Client: What surface does the binder cover on this Bacillus sporulation protein?

The target is MKFFSMFFIVLLLVTGCQSEESFDNKKSQTALIKTTNPPPVDLDNKDGISTAQLVKQYVEAKEELYDVAVVEGEKEILVAYKVKHYERFHMKKIEDDLSEALEKKFTEKDILVSSDYKIFLEVVRMKESLNKGELTKKEAKKRLSELVDLKEATT

The starting minibinder is QARRIDLSSDSEDEERLEELRRKMQQLLRSGGGDEDEVDEVENQFLKLINSTKNSTVRQEASQILAIYLKNRSETIKQ

The predicted pose of the binder on its target:
């Protein structure tokens, strides 16, 4: 005869406000999100609103994308992006559509787009190094040219 | 007197900017409107930004477009 121990009552946790710890967790997640959404990098020394800022905001309006890092050089703009959950099925189409849309809309410079996670990280690191004074704008322009060459070589 | 001639040229660009501002505001009230209409208004802003000789108009048009794109992004990602 199998006896089951239904007399073990799971101790009900005190319903003390769990929201305080949840609130602290939300603050930590919010801070992480702010550090992963890099502002655009403008290496072309324009006053006012940069093309990089307009590009970033335009791309962020696309429903398929989650995060966008943009760096603007003198001749090119590199747009590194992350797609939402179904990126695996739609990545080529998203890339082609985004590239076409950006080149038609922002005609002043060459637009290069990439969903490559390594390129996204390099743009984030570039912004951080510029903010810390560990990288000059001249060095950042050279780094951008290297990222562009790397992207074109892997096609 | 020379101001009158310059004001006329600046006035045309300023009038174009105000027309585009009103079109953009109407699209915001209607919840974005038709996607082709939105795309055309954005292109008209960019054409003004890229072609105007009036630095004040260029800066204001860029700021308006930036604000619009930010607001639209926040609406979609809500």
């Amino acid at each position: 005869m199998k006896f089951f121990s239904m007399f073990f009552i799971v101790l009900l946790l005190v319903t003390g406000c769990q929201s305080e710890e949840s609130f602290d967790n939300k603050k930590s997640q919010t801070a992480l999100i702010k550090t992963t959404n890099p502002p655009p990098v403008d290496l072309d020394n324009k006053d006012g609103i940069s093309t990089a800022q307009l590009v970033k905001q335009y791309v962020e309006a696309k429903e398929e994308l989650y995060d966008v890092a943009v760096v603007e050089g003198e001749k090119e703009i590199l747009v590194a992006y992350k797609v939402k959950h179904y990126e695996r099925f739609h990545m080529k189409k998203i890339e082609d559509d985004l590239s076409e849309a950006l080149e038609k809309k922002f005609t002043e410079k060459d637009i290069l787009v990439s969903s490559d996670y390594k390129i996204f990280l390099e743009v984030v690191r570039m912004k951080e190094s510029l903010n810390k004074g560990e990288l000059t704008k001249k060095e950042a322009k050279k780094r951008l040219s290297e990222l562009v060459d790397l992207k074109e070589a892997t096609t | 007197q020379a101001r009158r001639i310059d004001l006329s040229s600046d006035s045309e660009d300023e009038e174009r900017l105000e027309e585009l501002r009103r079109k953009m505001q109407q699209l915001l009230r209607s919840g974005g409107g038709d996607e082709d209409e939105v795309d055309e208004v954005e292109n008209q802003f960019l054409k003004l930004i890229n072609s105007t000789k009036n630095s004040t108009v260029r800066q204001e048009a860029s700021q308006i477009l930036a604000i619009y794109l930010k607001n639209r992004s926040e609406t979609i990602k809500q």

Consultant: It covers a helical patch and the neighbouring loops. Binder helix 2 lies against target K105, F106 and E108, while helix 3 runs from target I49 past L54, Q57 and Y58 to E60 and A61. All structures and binding effects here are computed, with none tested by experiment.

Client: Binder N43 hydrogen-bonds to target K105. Tell me what N43->E does to affinity.

Consultant: It sharply lowers predicted affinity, leaving no reliable pose. Glutamate might seem a natural partner for lysine, but binder D39 and E42 already pair with K105, and another acid may crowd them with like charge.

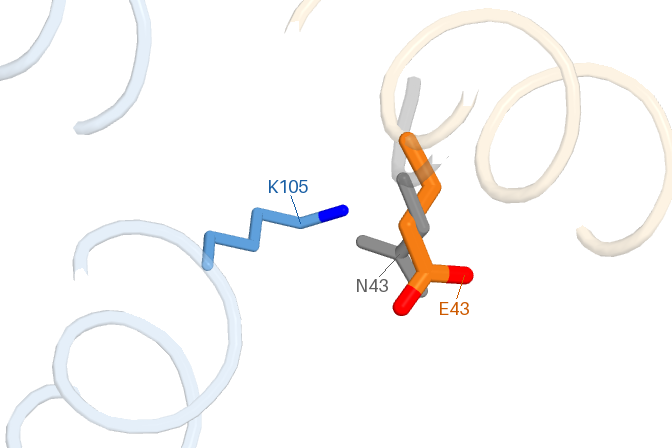
N43->E beside target K105, with the old side chain gray, the new one orange and target residues blue. Each close-up shows one of several predicted models, with close polar atoms joined by dashes; some don't hold up in repeat predictions, and the text doesn't count them.

Client: Besides that N43 bond, binder A66 grazes target I49, L54 and Q57, and K77 touches target E60 and bonds to the target's L65 backbone. How does N43->T/A66->P/K77->E affect recognition?

Consultant: Predicted recognition suffers badly, and the binder's placement becomes uncertain. Proline could disrupt helix 3, though the edits cannot be judged separately.

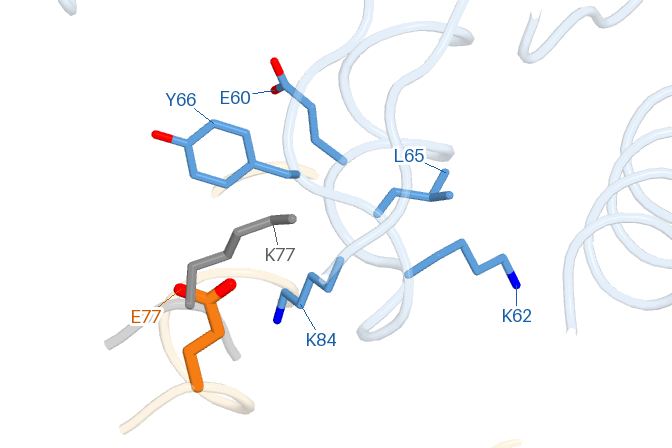
K77->E overlaid on the earlier pose, near target E60, L65 and K84.

Client: Binder E42 forms a salt bridge with target K105. How would you characterise the impact of E42->F on the bound state?

Consultant: The modelled bound state is destabilised, with no dependable pose. An aromatic ring probably cannot make up for the lost charge pairing.

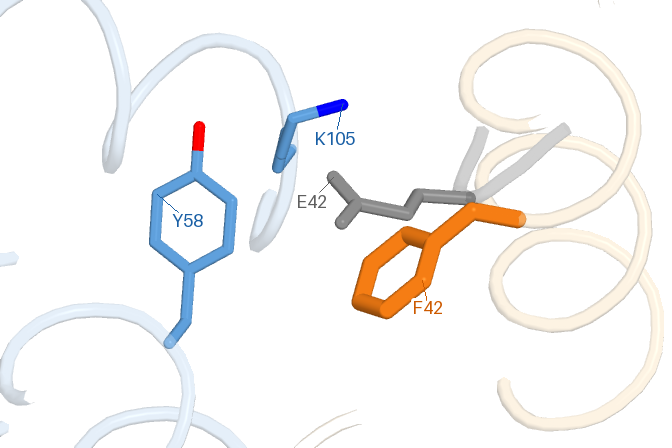
E42->F near target Y58 and K105.

Client: Binder L46 rests on target K105 and F106, N50 on E108, and L69 on Q57 and Y58. What does L46->T/N50->D/L69->H do to affinity?

Consultant: Predicted affinity falls steeply, and no clear complex emerges. Two hydrophobic contacts turn polar and an acid lands beside target E108; any of these could contribute.

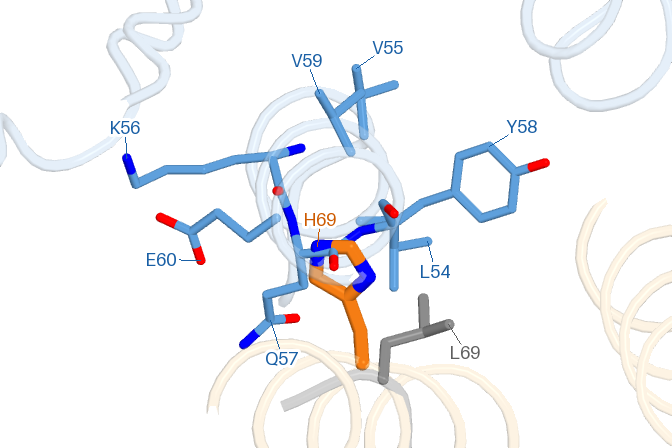
L69->H overlaid on the earlier pose, near target L54, Q57 and Y58.

Client: Could you help me understand how L69->A alone, at that contact with target Q57 and Y58, affects recognition?

Consultant: Recognition is predicted to suffer greatly, with no trustworthy pose. Alanine suits a helix, so the likely problem is lost hydrophobic bulk against the target.

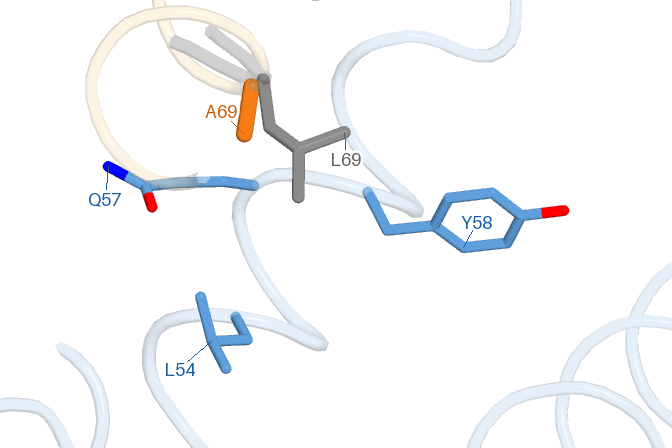
L69->A overlaid on the earlier pose, facing target L54, Q57 and Y58.

Client: Binder S62 touches target I49, binder L65 touches L54, and K77 holds the target's L65 backbone. How does the bound state respond to S62->G/L65->I/K77->Q?

Consultant: It is strongly destabilised in the prediction, and the pose is unresolved. Glycine and beta-branched isoleucine both favor helices less than the residues they replace, but no single edit can be blamed.

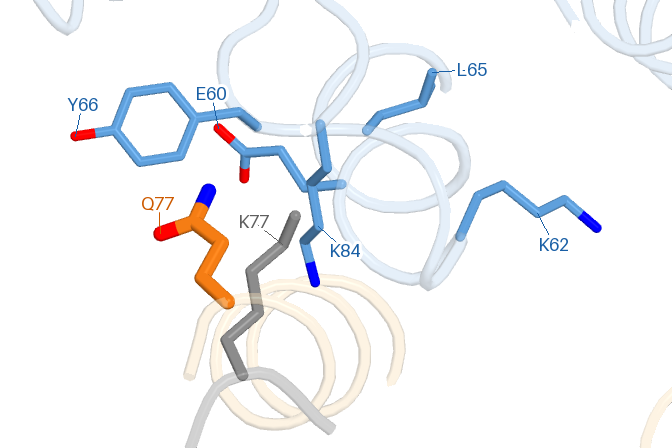
K77->Q overlaid on the earlier pose, near target E60, L65 and K84.

Client: Back at the salt bridge with target K105, tell me what E42->L does to affinity.

Consultant: It greatly lowers predicted affinity, again without a credible pose. Both hydrophobic replacements lose, which suggests the acid itself matters.

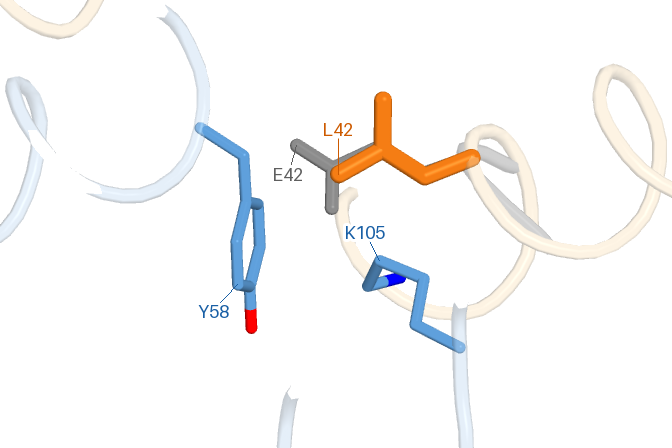
E42->L overlaid on the earlier pose, near target Y58 and K105.

Client: Binder D39 makes the other salt bridge to target K105. What is the effect of D39->Y on recognition?

Consultant: Modelled recognition suffers severely, and the binder finds no definite position. This lysine seems to need both acidic partners.

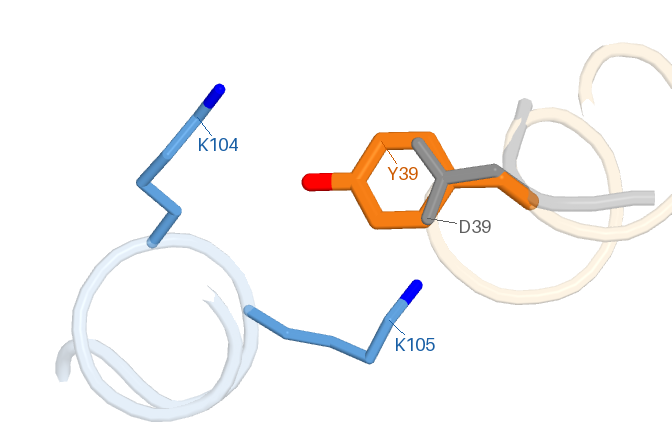
D39->Y overlaid on the earlier pose, near target K104 and K105.

Client: Binder N50 lies against target E108. How would you characterise the bound state with N50->Y?

Consultant: Its predicted stability is essentially unaltered. Tyrosine keeps that contact and hydrogen-bonds to target T51, while the pose shifts and binder R58 pairs with target D47. These additions bring no clear benefit, so the starting sequence remains the working design.

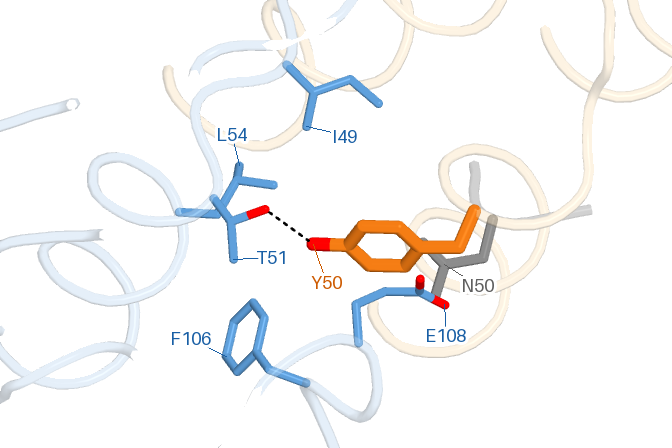
N50->Y among target I49, T51, F106 and E108.

Client: Binder L28, in helix 1, has no consistent target contact. What does L28->T do to affinity?

Consultant: It raises predicted affinity, and this candidate becomes the working design. The pose shifts, but threonine makes no lasting target contact either, so the contacts do not explain the gain.

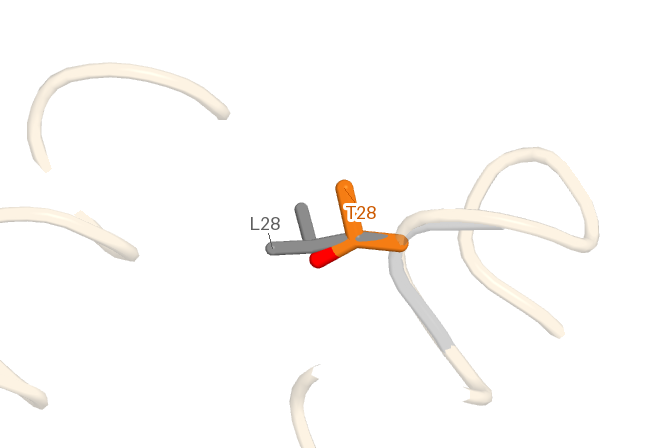
L28->T with the old binder overlaid on the new pose and no target residue close enough to draw.

Client: Now binder Q63 skims target I49, A66 touches I49 and bonds through its backbone to Q57, and L69 sits on Q57 and Y58. How does Q63->E/A66->S/L69->F affect recognition?

Consultant: Predicted recognition improves greatly, and all three edits join the working design. E63 settles against target I49, S66 hydrogen-bonds to Q57, and F69 spans L54, Q57, Y58 and K105. Binder E42 also gains packing on target K105, and R72 on A61. The larger ring plausibly fills the hydrophobic patch better, consistent with the alanine result, but the credit belongs to the set.

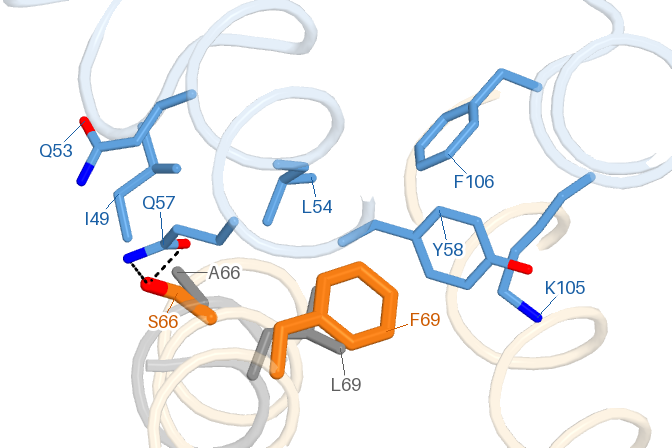
L69->F/A66->S against target I49, L54, Q57, Y58 and K105.

Client: Binder N50 still touches target E108. What is the impact of N50->Q on the bound state?

Consultant: The computed stability is about the same, so N50 stays. Glutamine retains the contact, while binder R58 gains one with target D47, and S62 and S66 with I49. Position 50 appears tolerant of neutral polar side chains.

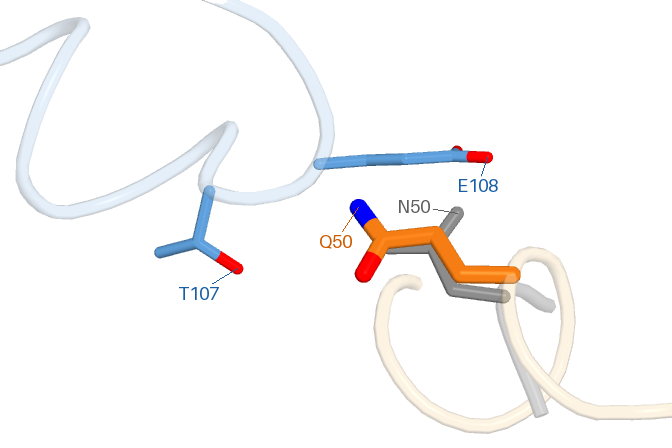
N50->Q beside target T107 and E108.

Client: Binder S66 bonds to target Q57, F69 covers the patch around Y58, and S73 bonds to the E60 backbone and touches A61. Tell me what S66->T/F69->T/S73->N does to affinity.

Consultant: It lowers predicted affinity drastically, and no convincing pose remains. Losing the ring fits the apparent need for bulk at 69, though the other edits may share the blame.

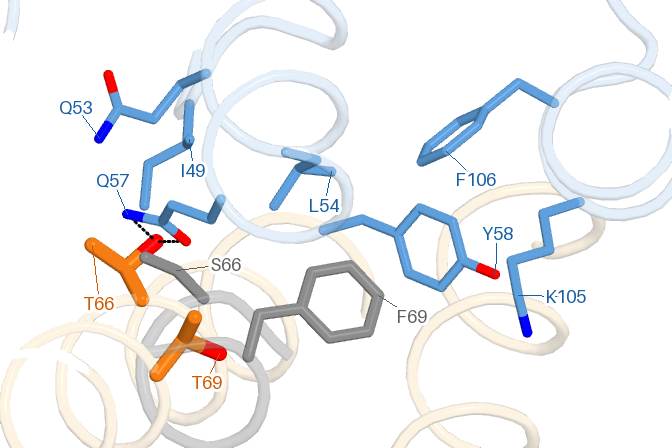
F69->T/S66->T near target I49, L54, Q57 and Y58.

Client: Binder Q59, in helix 3, has no regular partner on the target. Could you explain the effect of Q59->R on recognition?

Consultant: Recognition improves in the prediction, and the working design takes the edit. Arginine reaches target G48, while neighbouring binder R58 now lies against K46 and D47 and bonds to the D47 backbone. The longer side chain probably helps extend the interface along this loop.

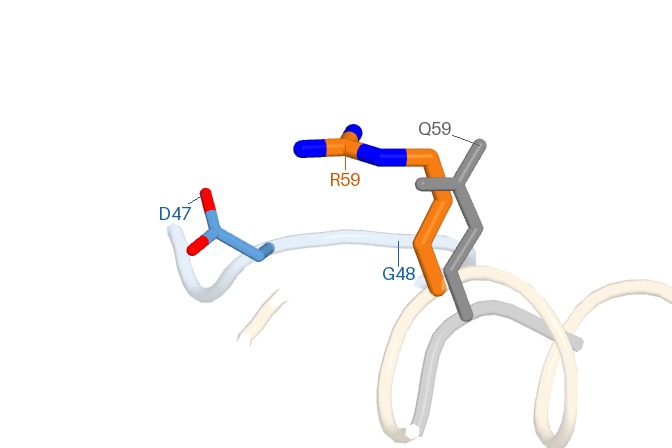
Q59->R beside target D47 and G48.

Client: Binder G32 sits in a loop without stable target contact, N50 touches target E108, and K77 bonds to the target's L65 backbone near K84. How does the bound state fare with G32->R/N50->Q/K77->R?

Consultant: It is predicted to be heavily destabilised. R32 finds no partner, Q50 keeps its contact, and R77 adds a backbone bond and packing with target E60, still near the like charge of K84. Binder R58 loses its K46 contact and its D47 backbone bond. Since N50->Q was neutral earlier, the other two edits are likelier causes.

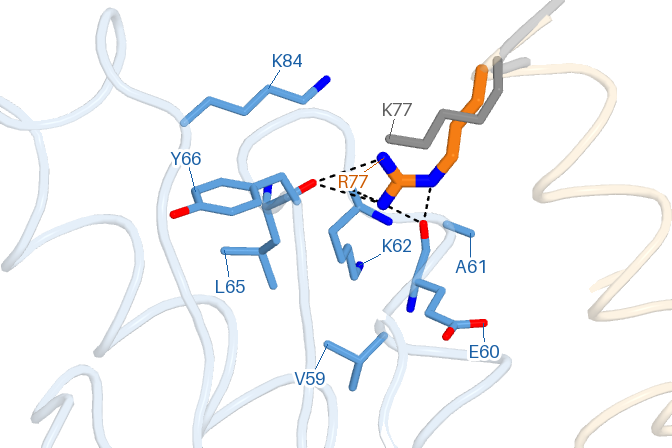
K77->R near target E60, L65 and K84, with the old binder overlaid on the new pose.

Client: Binder S73 touches target E60 and A61 and bonds to the E60 backbone. What does S73->A do to affinity?

Consultant: It leaves predicted affinity roughly unchanged, and S73 stays. Alanine keeps both packing contacts without the hydrogen bond, suggesting that a small side chain is enough.

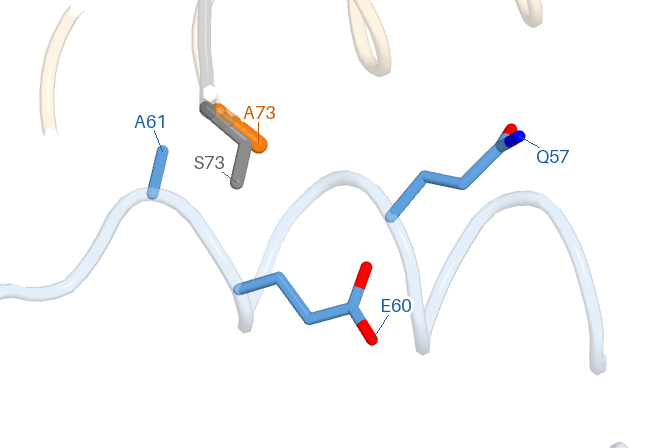
S73->A near target Q57, E60 and A61.

Client: Binder T56, in helix 3, has no persistent target contact. How does T56->R affect recognition?

Consultant: Predicted recognition looks essentially the same, so the edit is not kept. This arginine engages nothing consistently, and its charge alone seems to offer little.

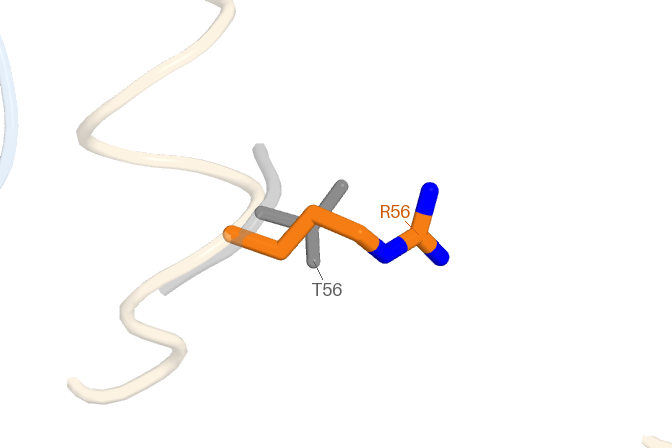
T56->R, with no target residue close enough to draw.

Client: Which design comes out best?

Consultant: The one carrying L28->T/Q59->R/Q63->E/A66->S/L69->F, which has a confidently modelled interface and far better predicted binding than the start.

Its sequence is QARRIDLSSDSEDEERLEELRRKMQQLTRSGGGDEDEVDEVENQFLKLINSTKNSTVRREASEILSIYFKNRSETIKQ

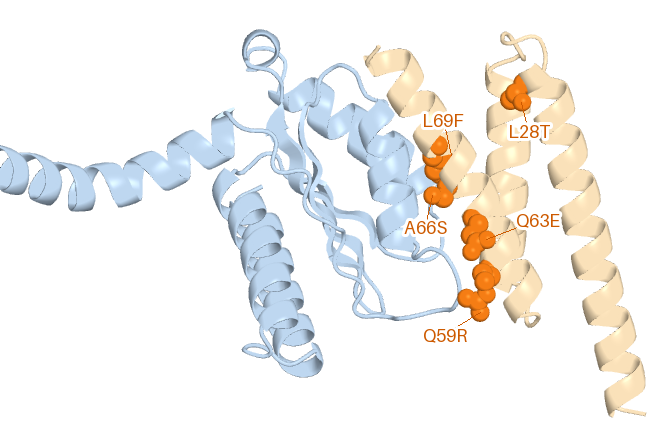
The final complex, with the target pale blue, the binder pale orange and side chains that differ from the start as orange spheres.

Client: So what does this target want from a binder?

Consultant: The predictions favor acids at binder 39 and 42 and the neutral amide N43 around target K105, with L46 packed alongside. They favor a large hydrophobic residue at 69 against target L54, Q57 and Y58, best as phenylalanine accompanied by E63 and S66. Arginines at binder 58 and 59 suit the target's K46 to G48 loop. Position 73 works with serine or alanine, and 50 accepts asparagine, glutamine or tyrosine. T28 helps for reasons that remain unclear.

The predictions argue against replacing either acid with a hydrophobic or aromatic residue, adding an acid at 43, or shrinking 69. Proline or glycine in helix 3 and replacements of binder K77 also look risky, though they appear only in combined edits.